Q: The target is a Cupin 2 conserved barrel domain protein from Thermovirga: MKKGNFYLMPEGEKGQEIIEKLLENQAMWIERITSFGSKTPEGVWYDQDTDEWVLLVKGRAQLEFEDGFLLDLNEGDWVFIPAGERHRVTYTSFDPSCLWLAIHMKKPGERP

The starting nanobody, numbered sequentially along its chain, is: EVQLVESGGGLVQAGGSLRLSCVASGIELNGKISAWYRQPPGNERDWVATIQDEKIDYADSVKGRFTVSRDNAKNTLYLQMNSLEPEDTATYYCWDQSVFIWGQGTLVTVSS

Structure prediction before any mutation:
């Protein structure tokens, strides 16, 4: 048995982001992500082979998708990002810092 | 402690080649997004290339001449630079998603 408290966030410096894998099995993994006003630097795009469901638990953020679409996220918003859909983070709040819950879903039949 | 250390820079004639290395310690590059940037003298830092697993993107100005690779067993990011031009003169930096940090840089000077 494993237990934790999602709100007991790590400390970080402005501009940083901390990614913690909380759980992983053959089908998926779960991350807690803490963003301290960080944003994806120019030229970098997340381009994942997994489907991702991500919830913004605290703070405010903005995502950009490859076609230039900007998606604003407020506390409590979630988004489903299919595998291969390129995205980047253009803004995360620092006061308060952002707290994210991300679930990555592995392709059927793949092993960790 | 977490560090990114670039090396392999130097003086080279136009048309020549160099291979840059970025050794990471305190973090694991496998499964993360890594990138190369460069800062020409007196200018802002420009994006050069990004690697995420097997997916690689290059800036138009270096495509076909530069190759990025990553050796996960050695925790090292590489940049193979071929057909170098004087305009490639810059301090080259690596960046990694794990800690949103930059290395100290390695100077590349391309002479005519």
């Amino acid at each position: 048995m494993k237990k934790g408290n999602f709100y007991l966030m790590p400390e970080g410096e402005k501009g940083q982001e901390i990614i913690e894998k909380l759980l992983e099995n053959q089908a998926m993994w779960i991350e807690r992500i803490t963003s301290f006003g960080s944003k994806t630097p120019e030229g970098v795009w997340y381009d994942q082979d997994t489907d991702e469901w991500v919830l913004l638990v605290k703070g405010r953020a903005q995502l950009e998708f490859e076609d230039g679409f900007l998606l604003d996220l407020n506390e409590g918003d979630w988004v489903f990002i299919p595998a291969g859909e390129r995205h980047r983070v253009t803004y995360t709040s620092f006061d308060p810092s952002c707290l994210w819950l991300a679930i990555h879903m592995k392709k059927p039949g793949e092993r960790p | 402690e977490v560090q990114l250390v670039e090396s392999g820079g130097g003086l080279v004639q136009a048309g020549g080649s160099l291979r840059l290395s970025c050794v990471a310690s305190g973090i694991e590059l496998n499964g993360k997004i890594s990138a190369w940037y460069r800062q020409p003298p007196g200018n802002e830092r420009d994006w050069v290339a990004t690697i995420q697993d097997e997916k690689i993107d290059y800036a138009d100005s270096v495509k076909g001449r530069f190759t990025v690779s990553r050796d996960n067993a050695k925790n090292t990011l590489y940049l193979q630079m071929n057909s170098l031009e004087p305009e490639d003169t810059a301090t080259y930096y690596c960046w990694d998603q794990s800690v949103f940090i930059w290395g100290q840089g390695t100077l590349v000077t391309v002479s005519s």

A: All structures and mutation effects here are inferred from computed predictions, not measured.

Q: Would K32Y help or hurt the interaction with the target?

A: Help, by the prediction, so it enters the working design. Neither lysine nor tyrosine holds a steady contact at this CDR1 position. Binder Gln97 gains packing against target Tyr46, so the benefit may be indirect.

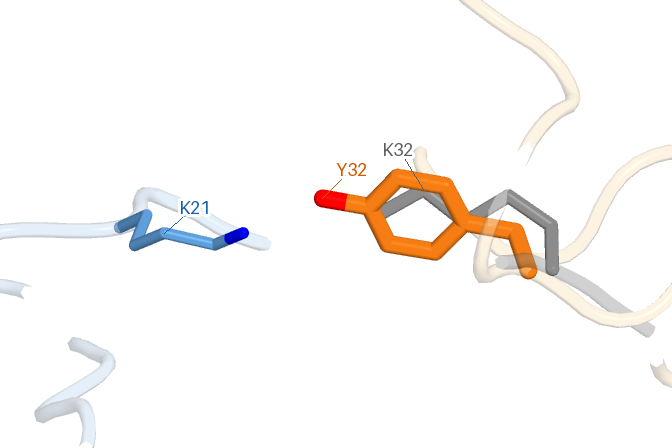
K32Y near target Lys21, with the old side chain gray, the new one orange and target residues blue. Only one of the repeated predictions is pictured each time, with dashes for its possible hydrogen bonds; the description keeps to bonds found in a majority of the models.

Q: Is binding increased, decreased or unchanged with I33L+I56T+S98A?

A: Predicted binding increases, and all three are kept. In CDR1, Leu33 lies against target Val44 and Tyr46 as isoleucine did, a hydrophobic match. Position 56 in CDR2 has no lasting contact either way, and Ala98 in CDR3 only grazes target Ile19. Binder Tyr32 now hydrogen-bonds to target Glu31, while a few other contacts fade. No single mutation can take the credit.

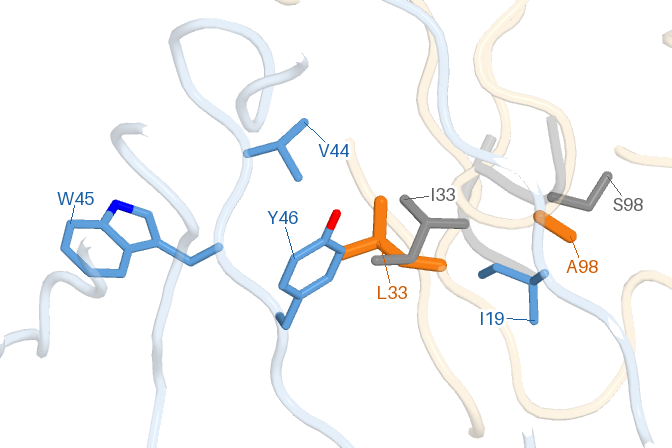
I33L and S98A with target Ile19, Val44, Trp45 and Tyr46.

Q: Any binding benefit from K55R+A98V?

A: No predicted benefit, no harm, and neither is kept. Arginine in CDR2 preserves lysine's salt bridges to target Asp47 and Asp49, as its positive charge would suggest. Binder Val98 adds a backbone hydrogen bond to target Ile19, without a net gain.

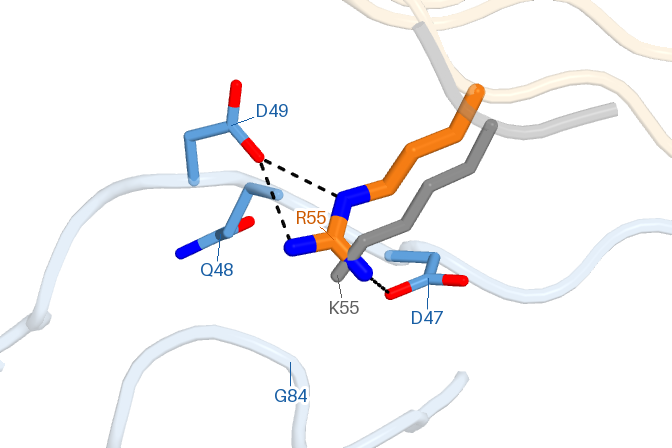
K55R with target Asp47, Gln48 and Asp49.

Q: Would Y32S+F100E help or hurt?

A: Hurt badly, the prediction says, so both are dropped. Binder Tyr32 had rested against target Ile19, Lys21 and Glu31, and Phe100 in CDR3 against target Glu17, Ser38 and Lys39. The mutant cannot be placed reliably, so its contacts are unknown. Losing two rings and bringing a negative charge near target Glu17 are plausible causes.

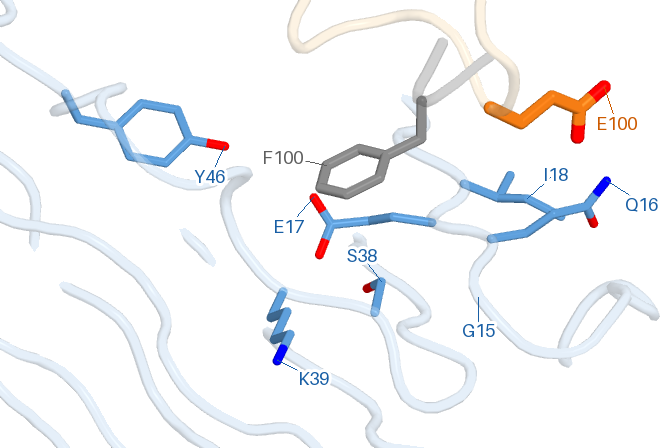
F100E with target Glu17, Ser38 and Lys39.

Q: How would you classify the effect of N30L on binding?

A: A large predicted decrease, so Asn30 stays in CDR1. Neither side chain steadily touches the target. Elsewhere, binder Tyr32 trades target Ile19 for Trp29, and binder Asp53 loses its hold on target Asp49. Leucine may alter the loop's shape, but the contacts don't establish that.

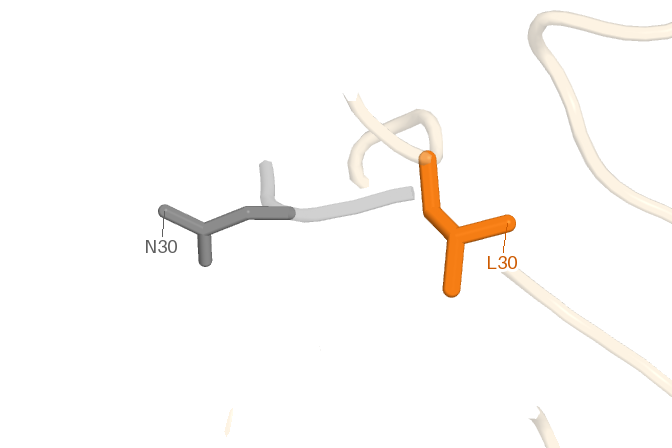
N30L, with the old binder overlaid on the new pose and no target residue close enough to draw.

Q: Does D53P+F100L bring any benefit?

A: None. It's a severe predicted liability and is discarded. Asp53 in CDR2 had hydrogen-bonded to the backbone of target Asp49, and no trustworthy bound arrangement emerges for the mutant. Proline may constrain the loop, or leucine may fill phenylalanine's place poorly. This trial cannot separate them.

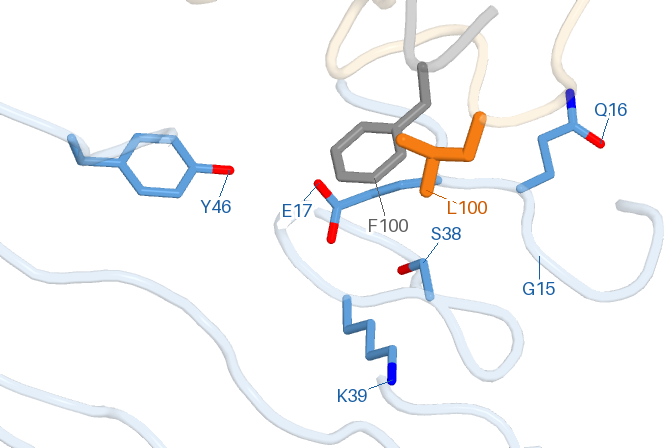
F100L with target Glu17, Ser38 and Lys39.

Q: Would D53N help or hurt the interaction?

A: Neither, really, in the prediction, and the working design stands. Asparagine removes a negative charge beside target Asp49 and still hydrogen-bonds to that residue, while binder Tyr32 loses its packing on target Glu31. The like-charge pairing appears to cost little.

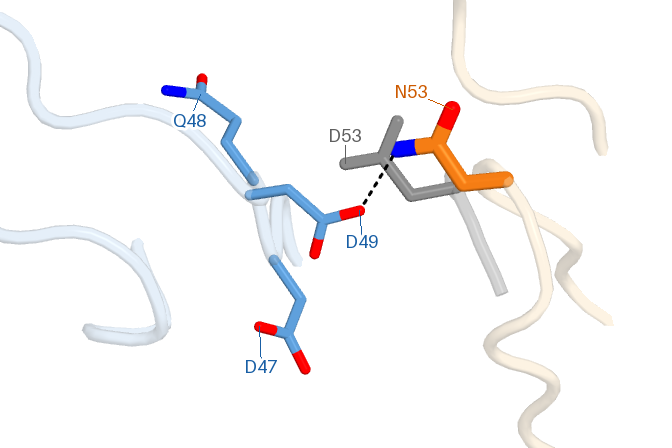
D53N with target Asp47, Gln48 and Asp49.

Q: Does D53N+A98Y+F100H increase binding, decrease it or leave it unchanged?

A: Predicted binding decreases sharply, and none is kept. Binder Asn53 has no steady contact, and Tyr98 merely brushes the target. Binder His100 meets target Gln16, Glu17 and Ser38 but not Lys39, while binder Tyr32 loses packing against target Ile19 and Glu31. Since D53N alone is neutral, suspicion falls on the CDR3 mutations or the combination.

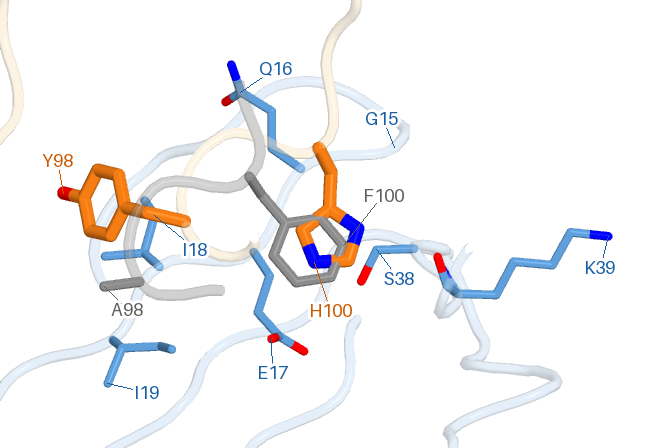
F100H and A98Y with target Gln16, Glu17, Ile19 and Ser38.

Q: Anything to gain from E28S?

A: No computed gain or loss, so it is left out. Neither residue at this CDR1 position engages the target, which probably explains why removing the charge matters little.

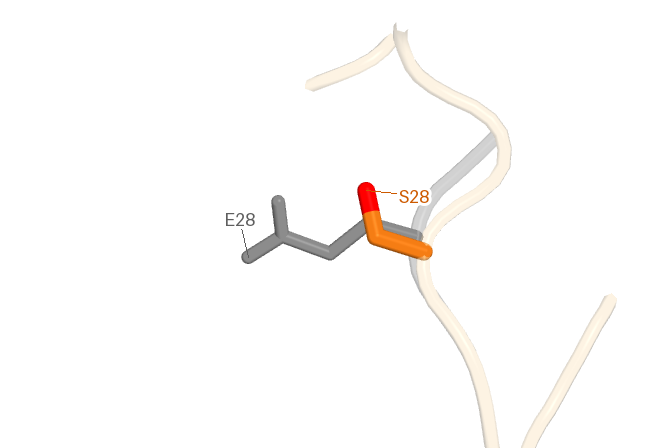
E28S, with no target residue near enough to show.

Q: Would Y32M+V99P+F100Y help or hurt?

A: Hurt, as modelled, and all are dropped. Binder Met32 retains target Ile19 but loses Lys21 and Glu31, having no hydroxyl for the hydrogen bond. Binder Pro99 and Tyr100 gain hydrogen bonds to the backbones of target Glu17 and Lys39, respectively, while CDR2 loses contacts with target Asp47 and Asp49. The losses seem to outweigh the gains, though no mutation is isolated.

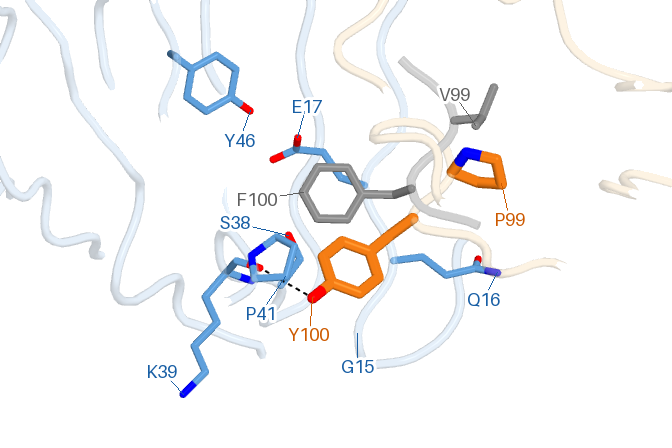
F100Y and V99P with target Glu17, Ser38, Lys39 and Pro41.

Q: How would you classify T50D+V99A?

A: A large increase in predicted binding, and both join the working design. In CDR2, Thr50 skimmed target Val44 and Trp45, and Asp50 skims target Gly43 and Val44. Position 99 in CDR3 only just reaches target Glu17 before and after, and binder Phe100 loses target Lys39. These contacts don't explain the improvement or show which mutation drives it.

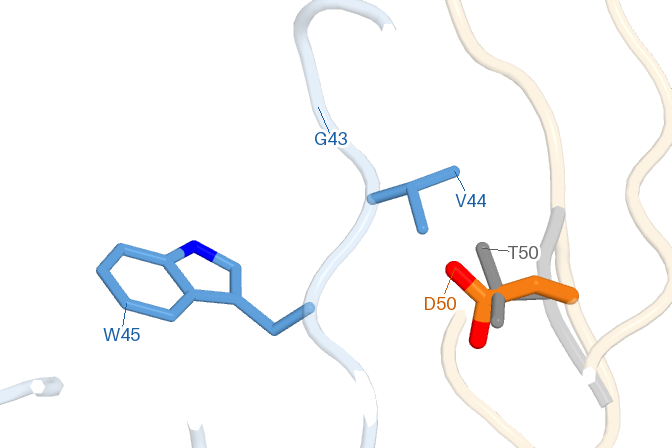
T50D with target Gly43, Val44 and Trp45.

Q: Any binding benefit from D53N in this background?

A: No benefit and no harm are predicted, so binder Asp53 stays. Asparagine still sits against target Asp49 but gives up the backbone hydrogen bond, perhaps offsetting any relief from repulsion.

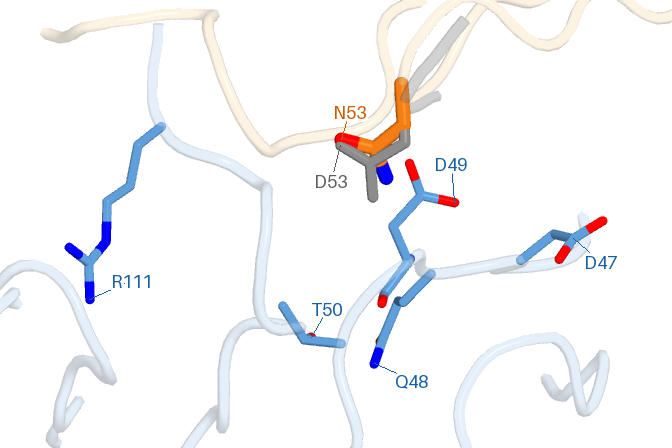
D53N with target Asp47, Gln48, Asp49 and Thr50.

Q: Would N30E help or hurt?

A: Neither, by the prediction, and it isn't kept. Like asparagine, glutamate makes no lasting target contact. Given leucine's result, this CDR1 position may prefer a polar side chain.

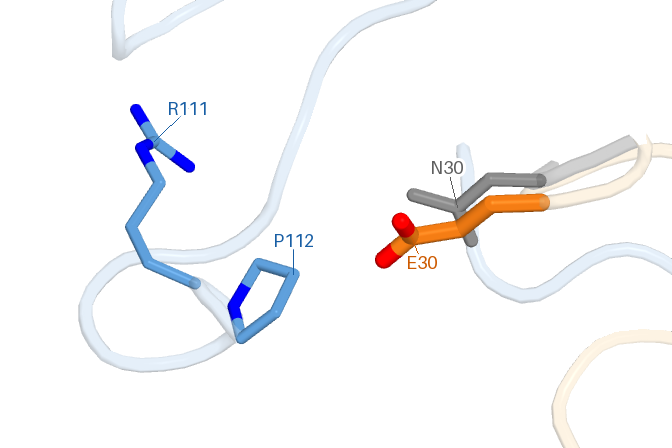
N30E with target Arg111 and Pro112.

Q: Is binding increased, decreased or unchanged by D53N+E54K?

A: Essentially unchanged, as computed, so neither carries forward. Binder Asn53 touches and hydrogen-bonds to target Asp49, while neighboring position 54 in CDR2 finds no steady partner with either charge. Binder Gln52 exchanges target Gln48 for Trp45 and Tyr46, to no evident advantage.

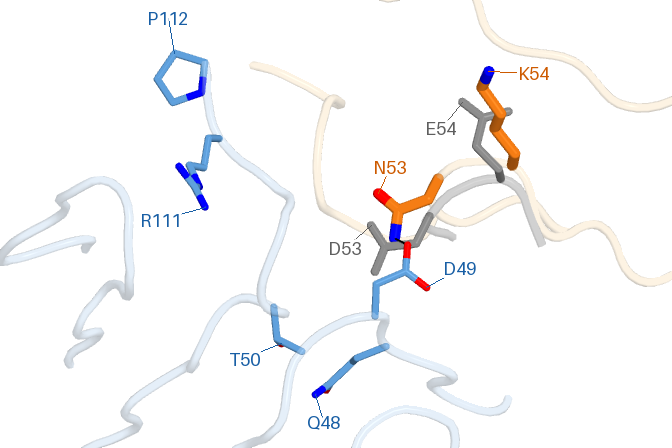
D53N and E54K with target Gln48, Asp49 and Thr50.

Q: Any benefit from E54K alone?

A: No predicted benefit or harm, and the working design holds. Binder Lys54 only grazes target Asp49 and forms no salt bridge, so it may be too peripheral to exploit that negative charge.

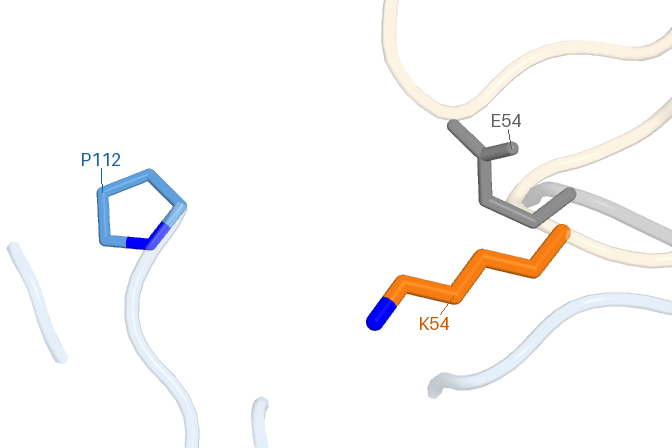
E54K with target Pro112.

Q: Would Y32K+L33I help or hurt?

A: Hurt greatly, in the prediction, so this return to the starting residues is rejected. Binder Ile33 keeps target Val44 and Tyr46. Binder Lys32 forms a salt bridge with target Glu31 but lacks the ring's packing on target Ile19 and Lys21, and binder Asp53 lets go of target Asp49. The earlier gain from K32Y alone suggests that losing tyrosine contributes.

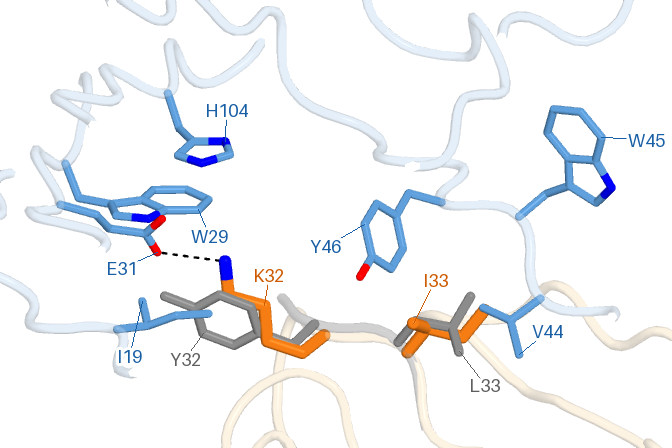
Y32K and L33I with target Ile19, Glu31, Val44 and Tyr46.

Q: Which design comes out best overall?

A: The one carrying K32Y+I33L+T50D+I56T+S98A+V99A, with a confidently modelled interface and far better predicted binding than the start: EVQLVESGGGLVQAGGSLRLSCVASGIELNGYLSAWYRQPPGNERDWVADIQDEKTDYADSVKGRFTVSRDNAKNTLYLQMNSLEPEDTATYYCWDQAAFIWGQGTLVTVSS

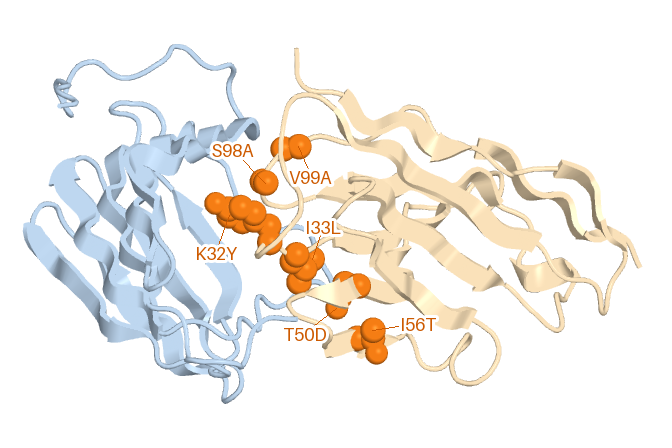
The final complex, with the target pale blue, the binder pale orange and mutated side chains as orange spheres.

Q: What does this target want from a binder?

A: In CDR1, the predictions favor Tyr32, whose ring and hydroxyl suit target Ile19, Lys21 and Glu31, and hydrophobic Leu33 against target Val44 and Tyr46. In CDR3, they favor Phe100 against target Glu17 and Ser38. Every variant replacing it fares worse, though always alongside other mutations. The binder's aromatic Tyr37, Trp47, Trp95 and Trp102 cover the target loop from Pro41 to Tyr46, but are untested.

CDR2 supplies the polar contacts: Gln52 and Asp53 hydrogen-bond to the target backbone, a positive residue at 55 pairs with target Asp47 and Asp49, and binder Asp57 pairs with target Arg86. Binder Asp50 and Ala99 are favored together, for unclear reasons.

Charge changes at binder positions 28, 30, 53 and 54 offer no predicted gain. The predictions argue against leucine at binder position 30, and against giving up its Tyr32 or Phe100.